Mutating an antibody Fv against an ASCH domain-containing protein

The target is an ASCH domain-containing protein from Eubacteriales: MTEIEMWNEYNKINMNAQNYEAWSFGGNTPEMPDFLADLVLRGIKTATASAYPCYLYENAPLPALGGYNIILNTKGEAVCITETLKVYKIPFDQVSEEHAYKEGEFERTLESWRKIHAEIFTKELKCIGKEFTENMIVVCEEFKVVYPIKES

The starting antibody Fv, numbered sequentially along each chain, is: VH: EVQLLESGGGLVQPGGSLRLSCAASGFTFDDYAMSWVRQAPGKGLEWVSAIDDDGDDTYYADSVKGRFTISRDNSKNTLYLQMNSLRAEDTAVYYCVKIIGGWSILFFLGLGSWGRGTTVTVSS VL: QSVLTQPPSVSEAPGQRVTIACSGSSSNIGSRYVSWYQQLPGKAPTLLIYYDYRRPSGVSDRFSGSKSGTSASLAISGLQSEDEADYYCAALDISSDSIVFGGGTKVTVL

Predicted starting complex, target first:
Amino acid sequence: MTEIEMWNEYNKINMNAQNYEAWSFGGNTPEMPDFLADLVLRGIKTATASAYPCYLYENAPLPALGGYNIILNTKGEAVCITETLKVYKIPFDQVSEEHAYKEGEFERTLESWRKIHAEIFTKELKCIGKEFTENMIVVCEEFKVVYPIKES
Amino acid sequence: EVQLLESGGGLVQPGGSLRLSCAASGFTFDDYAMSWVRQAPGKGLEWVSAIDDDGDDTYYADSVKGRFTISRDNSKNTLYLQMNSLRAEDTAVYYCVKIIGGWSILFFLGLGSWGRGTTVTVSS
Amino acid sequence: QSVLTQPPSVSEAPGQRVTIACSGSSSNIGSRYVSWYQQLPGKAPTLLIYYDYRRPSGVSDRFSGSKSGTSASLAISGLQSEDEADYYCAALDISSDSIVFGGGTKVTVL
Repeated sequence: MTEIEMWNEYNKINMNAQNYEAWSFGGNTPEMPDFLADLVLRGIKTATASAYPCYLYENAPLPALGGYNIILNTKGEAVCITETLKVYKIPFDQVSEEHAYKEGEFERTLESWRKIHAEIFTKELKCIGKEFTENMIVVCEEFKVVYPIKES
Repeated sequence: EVQLLESGGGLVQPGGSLRLSCAASGFTFDDYAMSWVRQAPGKGLEWVSAIDDDGDDTYYADSVKGRFTISRDNSKNTLYLQMNSLRAEDTAVYYCVKIIGGWSILFFLGLGSWGRGTTVTVSS
Repeated sequence: QSVLTQPPSVSEAPGQRVTIACSGSSSNIGSRYVSWYQQLPGKAPTLLIYYDYRRPSGVSDRFSGSKSGTSASLAISGLQSEDEADYYCAALDISSDSIVFGGGTKVTVL
């Protein structure tokens, strides 16, 4: 299913939804972005965090509250649609245990989250000529799956 | 399709050295962490070493630390294992393995593609 | 000594279900994903299950993985003669930054 096909199906259910962003999770291998997309589809991953300096470098807008996202796998196929419920900026060293749990991957603990994301952000920031620091700003986003419709 | 082809095995005396190579194709080699896993005759699998995508971080089992050196040449899509001070206990088939999960062992999800292995025999 | 503990062997009649336990600790199975490998006689291992339950393309749905606490389990349903192999579990151990294996389980089809 393409992103346009999935959006058209969702618009039948929610005719007021007008715009979306389509993207895949970061990663240089198909296993990691597809793994994260699967966690989102299954409702295990309900949050993500991004390096704020990367937004500044690219002059990119922050995620919008109430925004719709089509999560793509590495083949460019649509996996699901999410709605952004919460967006906030916070220093890396102040990210909560609750956020780490909502990220859904690995141990789902704050300690694991910090170790893994320090590695990820170090690599990402190096690409834009910057260094990771414990007090750098991260953009935390929380979301829910709105398509496909869950049975309940 | 992913292909991993090990070479450099052979017969060597205790205290000797060998260098294993693994030629990789069918994937973007410099995007993945890589590993060596060995299996002694009639025994189970034993992890030996891993290396991150750019070669900056390396990891070793205690049994080989200080004797073995993992390295990679991303311009040649080749993984290496330099084995020094070899012992009889190092006798095994050595497998080159692609790590699933990304560029670092920290993202380990599994050992994806395995080579056919190369045999190292340490015997007097 | 393997870091993860597996039974040395299990056996069952064709068509039946077998399970293989893999026991670890909070620093490996309790913290990180389990993967399973099948090794047919005389062959290199192949990936059977990764991140606890996911089958790679081409792996039969007769194989399933699960995890609870510091223990993982591989199940083989509808056991067939071609399932006779050694099966290994593995995980990352976060205390040592090492990949650790179980000792392997030989599955025999009676």

All structures and effects on binding described here are computed, and none has been tested by experiment.

Would heavy L109→V be considered an affinity-maturing change?

Result: No, predicted affinity stays about flat, and the starting design remains the reference. In CDR-H3, the leucine rests against target F35, whereas the shorter valine makes no steady contact. A few other contacts also lapse, but light Y53 and R54 now meet target F35, which may compensate.

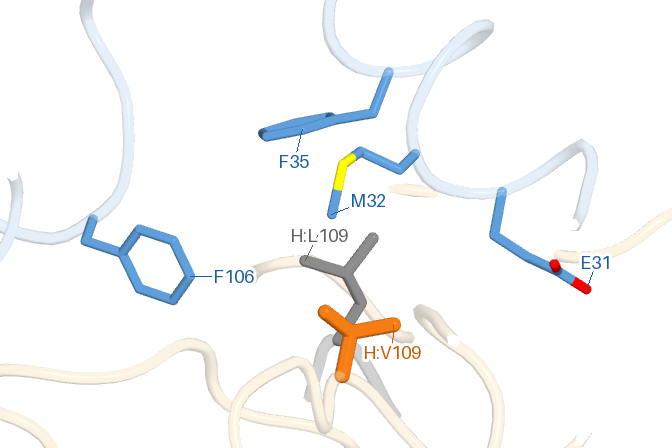
Heavy L109→V near target E31, M32, F35 and F106, with the old side chain gray, the new one orange and target residues blue. Each close-up shows one of several predicted models, with close polar atoms joined by dashes; a bond that most other predictions lack is treated as absent in the text.

How would light I94→L change the interaction with the target?

Result: It is predicted to weaken it greatly, so isoleucine stays. This CDR-L3 residue lies against target E107, and with leucine the antibody can no longer be placed reliably on the target. The two side chains differ only in branching, so shape may matter here, though the contacts do not explain so large a loss.

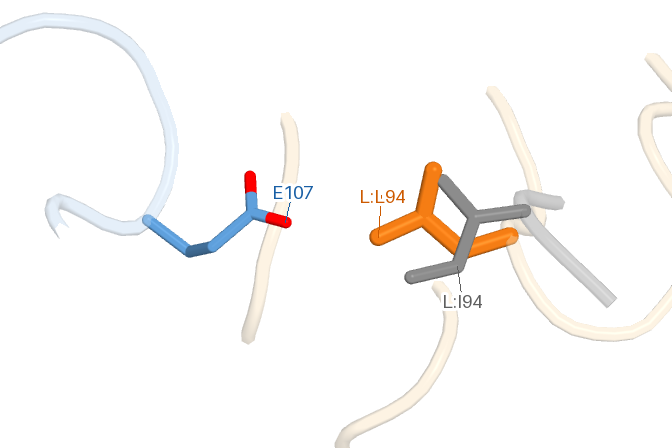
Light I94→L beside target E107.

How should the heavy G102→S / light S31→M / light Y53→N mutant be ranked against the reference in binding the target?

Result: Far below the reference in predicted binding, and it is dropped. In the reference, heavy G102 grazes target T29, light S31 sits against target E107, and light Y53 hydrogen-bonds to target D38 and R42. Asparagine may be too short to reach that pair, but the mutant has no dependable modeled complex and no single mutation can be blamed.

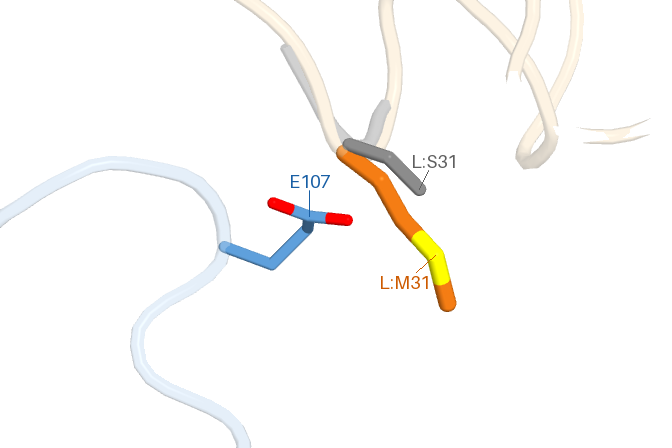
Light S31→M beside target E107, with the mutant laid onto the reference pose.

In which direction does heavy D31→T push binding?

Result: Nowhere; predicted binding stays about where it is, and the reference stands. Both aspartate and threonine at this CDR-H1 position lean on target N28. The negative charge therefore seems to add little beside this neutral residue.

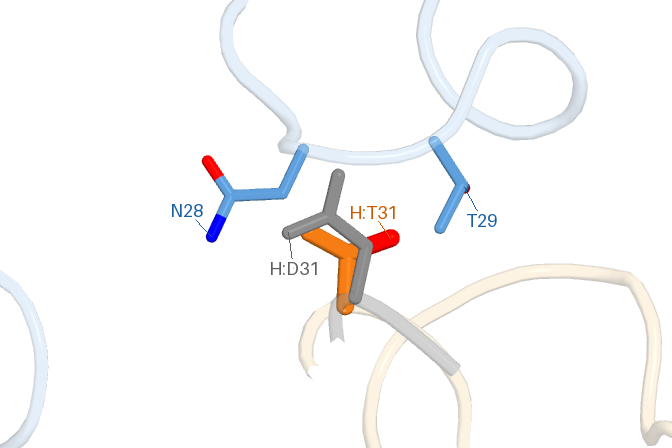
Heavy D31→T near target N28 and T29.

In what direction, if any, would heavy G101→M / light Y53→R / light D97→E move binding to the target?

Result: Steeply downward in the prediction, so the mutant is set aside. Beforehand, heavy G101 lightly touches target T29, E31 and M32, light Y53 bonds to target D38 and R42, and light D97 forms a salt bridge with target K115. The mutations add bulk and a positive charge, but the mutant's placement is too uncertain to show whether one of them or their combination is responsible.

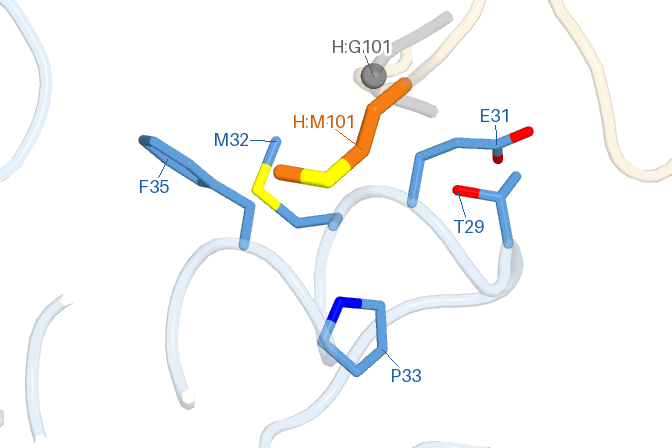
Heavy G101→M laid onto the reference pose, near target T29, E31, M32, P33 and F35.

Would heavy L106→T / light Y53→R / light D97→E be considered an affinity-maturing change?

Result: Yes, it is predicted to mature affinity, and it becomes the reference. Heavy L106, in CDR-H3, lies against target K115 and E119. Threonine instead meets target I116 and E119 and hydrogen-bonds to the glutamate, which a leucine side chain cannot do. Heavy S104 also bonds to target E119, and heavy D57 no longer holds a like charge near it, although heavy Y32 loses its bond to target E31.

Light R53 trades the tyrosine's hydrogen bonds for a salt bridge with target D38, at the price of sitting near the positive target R42. Light E97 keeps the bridge to target K115. Better polar pairing around target E119 is a plausible source of the gain, but the three mutations share the credit.

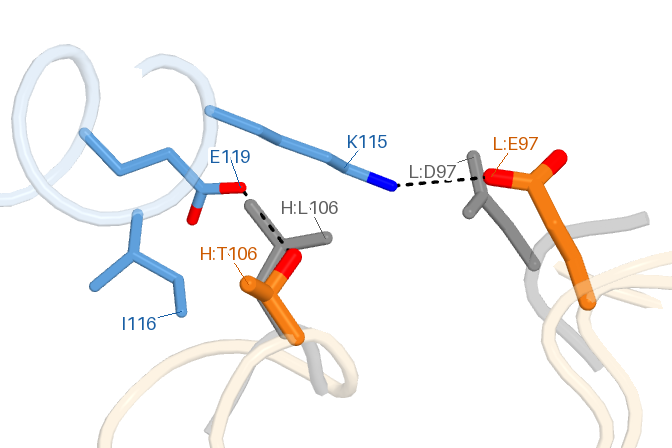
Heavy L106→T / light D97→E near target K115, I116 and E119.

How would light S31→P change the interaction with the target?

Result: It is expected to strengthen it, and proline is carried forward. In the reference, this CDR-L1 serine only brushes target F106 and E107, while proline settles against E107. Its ring offers more nonpolar surface and restricts the backbone, which may steady the loop.

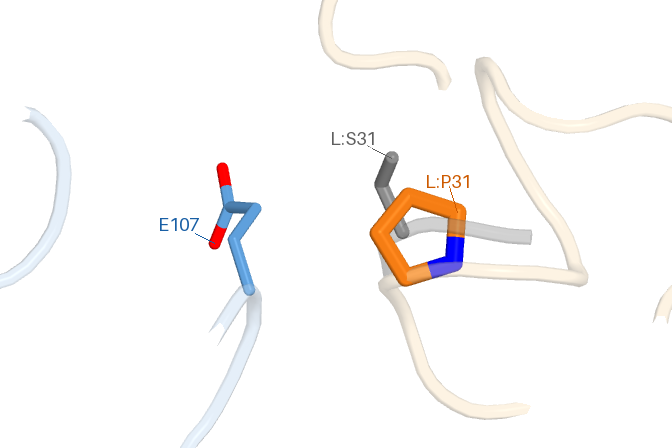
Light S31→P beside target E107.

How should heavy I100→L / heavy G101→H / light I94→T be ranked against the reference?

Result: Far below it in computed binding, so none of these is kept. The reference rests heavy I100 on target E31 and light I94 on target E107, with heavy G101 skimming target T29, E31 and M32. A rigid histidine ring or a differently branched neighbor might disturb CDR-H3, but the mutant yields no trustworthy complex in which to check.

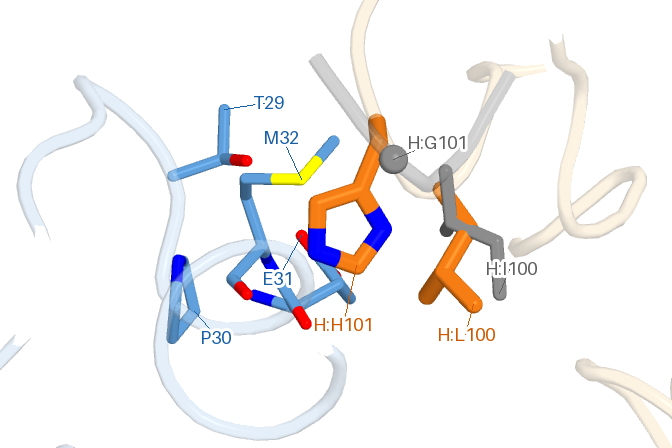
Heavy I100→L / heavy G101→H laid onto the reference pose, near target T29, P30, E31 and M32.

In which direction does heavy Y32→N / light R32→V / light R53→H push binding?

Result: Sharply downward, as modeled, and the reference is unchanged. Light R32 lies on target F106 and forms a salt bridge with target E107; valine does neither. Light H53 hydrogen-bonds to target D38 and R42 but gives up the bridge to D38, and heavy N32 scarcely reaches target T29, where tyrosine makes firm contact. Losing two charge pairs probably hurts, though their separate costs are unknown.

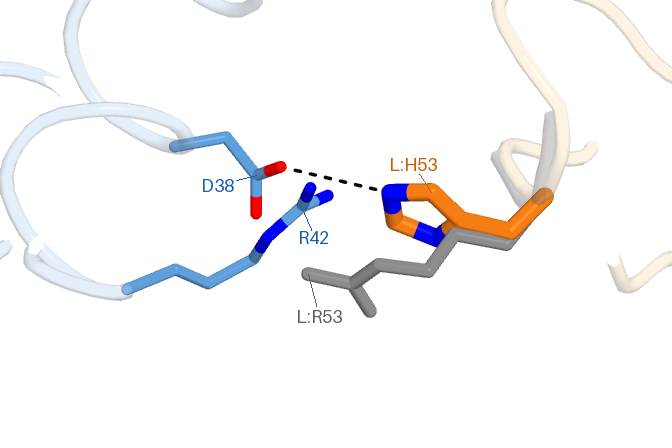
Light R53→H near target D38 and R42.

In what direction, if any, would light Y51→F move binding?

Result: Downward in the prediction, so tyrosine stays. This CDR-L2 ring sits against target F35 and D38, and phenylalanine keeps both contacts while adding target L39. The contacts alone do not explain the decline. One possibility is that a ring so close to an aspartate fits better with a hydroxyl, which does bond to target D38 in the starting design.

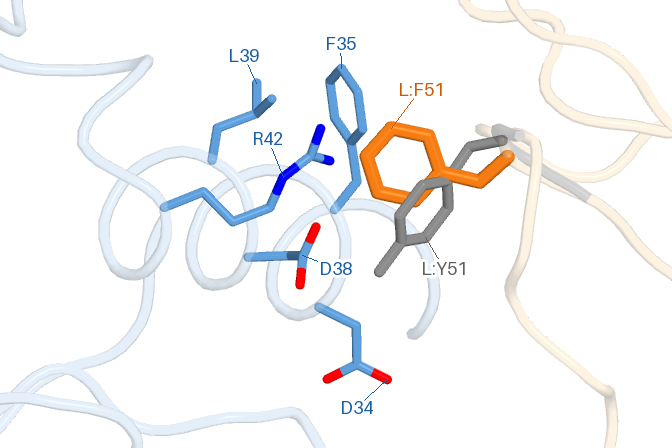
Light Y51→F near target D34, F35, D38, L39 and R42.

Would heavy Y32→M / heavy G101→M / heavy I105→L count as affinity-maturing?

Result: Yes, predicted affinity rises, and all three enter the reference. Where glycine hardly meets the target, heavy M101 presses against target E31, M32 and F35, a partly hydrophobic patch suited to a flexible nonpolar side chain. Heavy M32 preserves the contact with target T29, and heavy position 105 has no steady contact before or after. Light R53 also stops resting on target R42.

The new packing at heavy 101 is the most visible explanation, but it is not isolated. That same methionine appears with light R53 and E97 in an earlier mutant that fares very poorly, so its value seems to depend on the surrounding sequence.

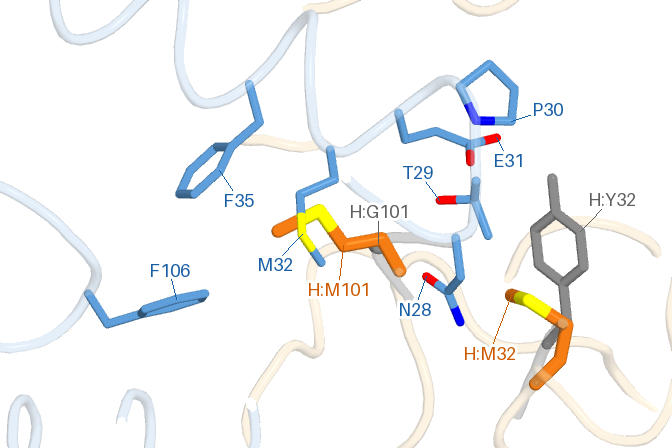
Heavy Y32→M / heavy G101→M near target N28, T29, P30, E31, M32, F35 and F106.

How would heavy D31→Q / light Y51→P / light I94→T change the interaction?

Result: By the prediction, it likely wouldn't change it much, and the reference is retained. Light Y51 by now contacts target F35, D38 and L39 and hydrogen-bonds to target D38 and R42; proline keeps only the F35 contact. Heavy Q31 and light T94 loosen the contacts with target N28 and E107, respectively. A new salt bridge between heavy K98 and target E31 may offset these losses. In this combination, at least, the tyrosine is dispensable.

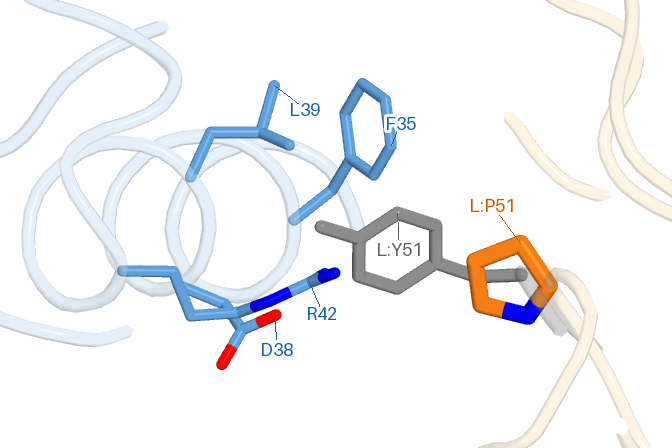
Light Y51→P near target F35, D38, L39 and R42.

How should the heavy D52→S mutant be ranked against the reference?

Result: Above it in predicted binding, and it takes over as the reference. Neither residue at this heavy-chain position makes steady contact with the target, so direct contacts offer no explanation. Removing a charge from the acidic CDR-H2 region might ease repulsion within the loop or toward target E119.

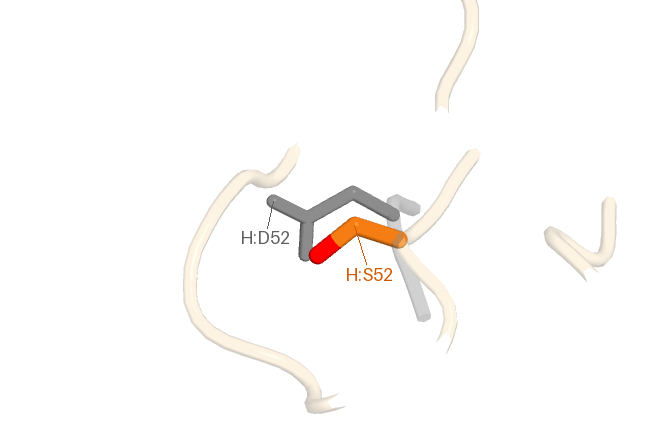
Heavy D52→S, with no target residue close enough to be drawn.

In which direction does light P31→N / light R54→F / light E97→D push binding?

Result: Far downward in the prediction, and the mutant is discarded. It removes the proline that sits on target E107, replaces an arginine at the edge of target D34 and D38 with a nonpolar ring, and shortens the partner of target K115. Aspartate already makes that last bridge in the starting design, so the other mutations are likelier suspects, but no reliable complex emerges to confirm it.

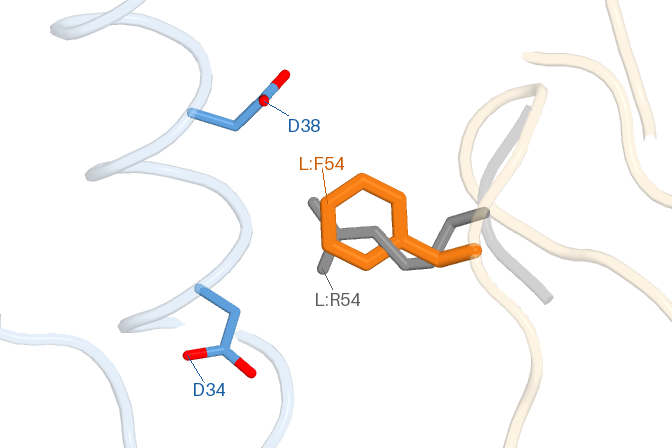
Light R54→F near target D34 and D38.

In what direction, if any, would heavy G102→N / heavy S104→D / heavy T106→S move binding?

Result: Strongly downward, as computed, so the reference holds. Heavy S104 and T106 both hydrogen-bond to target E119, which an aspartate would be expected to repel. Serine at heavy 106 may also lose packing against target I116, while asparagine adds bulk where heavy G102 grazes target T29. The mutant cannot be positioned with confidence, so these remain inferences.

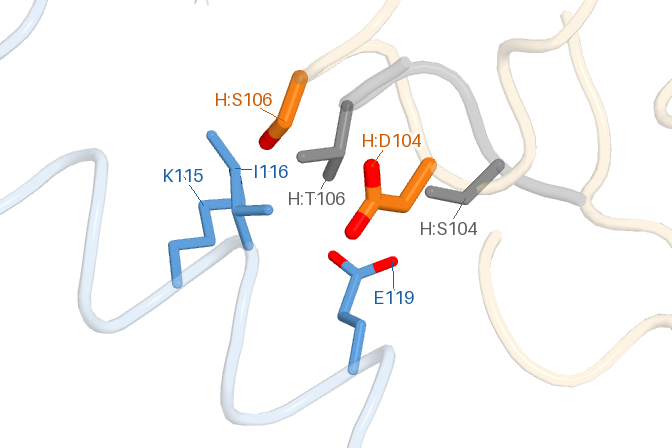
Heavy S104→D / heavy T106→S laid onto the reference pose, near target K115, I116 and E119.

The best design overall is the reference reached with heavy D52→S. It carries heavy Y32→M / D52→S / G101→M / I105→L / L106→T and light S31→P / Y53→R / D97→E. Its interface is modeled with confidence, and its predicted binding ranks far above that of the starting design.

Its sequence is: VH: EVQLLESGGGLVQPGGSLRLSCAASGFTFDDMAMSWVRQAPGKGLEWVSAISDDGDDTYYADSVKGRFTISRDNSKNTLYLQMNSLRAEDTAVYYCVKIIMGWSLTFFLGLGSWGRGTTVTVSS VL: QSVLTQPPSVSEAPGQRVTIACSGSSSNIGPRYVSWYQQLPGKAPTLLIYYDRRRPSGVSDRFSGSKSGTSASLAISGLQSEDEADYYCAALDISSESIVFGGGTKVTVL

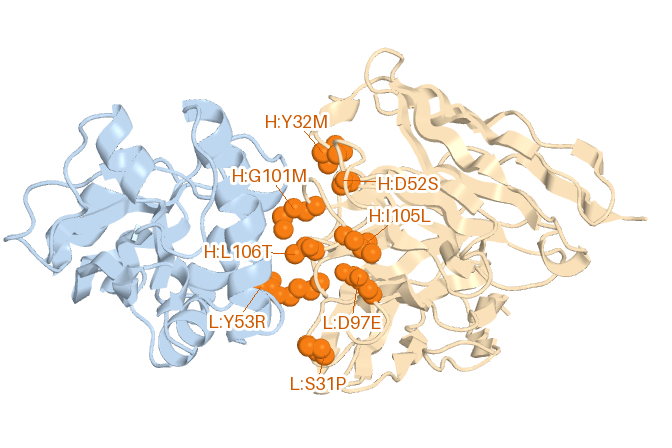
The whole final complex, with the target pale blue, the antibody pale orange and side chains that differ from the start shown as orange spheres.

Against this target, the predictions favor a hydrophobic center ringed by polar partners. Heavy M101, W103 and F107, together with light Y33, supply nonpolar and aromatic surface for target M32, F35, F106, I116 and I120. The small hydroxyl side chains of heavy S104 and T106 suit target E119. Opposite charges pair heavy D53 with target K123, light E97 with target K115, and light R32 with target E107. Light R53 is less clearly useful, since it ends up near target R42 without its bridge to target D38.

Single mutations favor proline over serine at light 31, tyrosine over phenylalanine at light 51, isoleucine over leucine at light 94, and serine over aspartate at heavy 52. More tentatively, because the evidence comes from combined mutations, the predictions argue against placing an acid beside target E119, replacing heavy G102, or removing the arginines at light 32 and 54.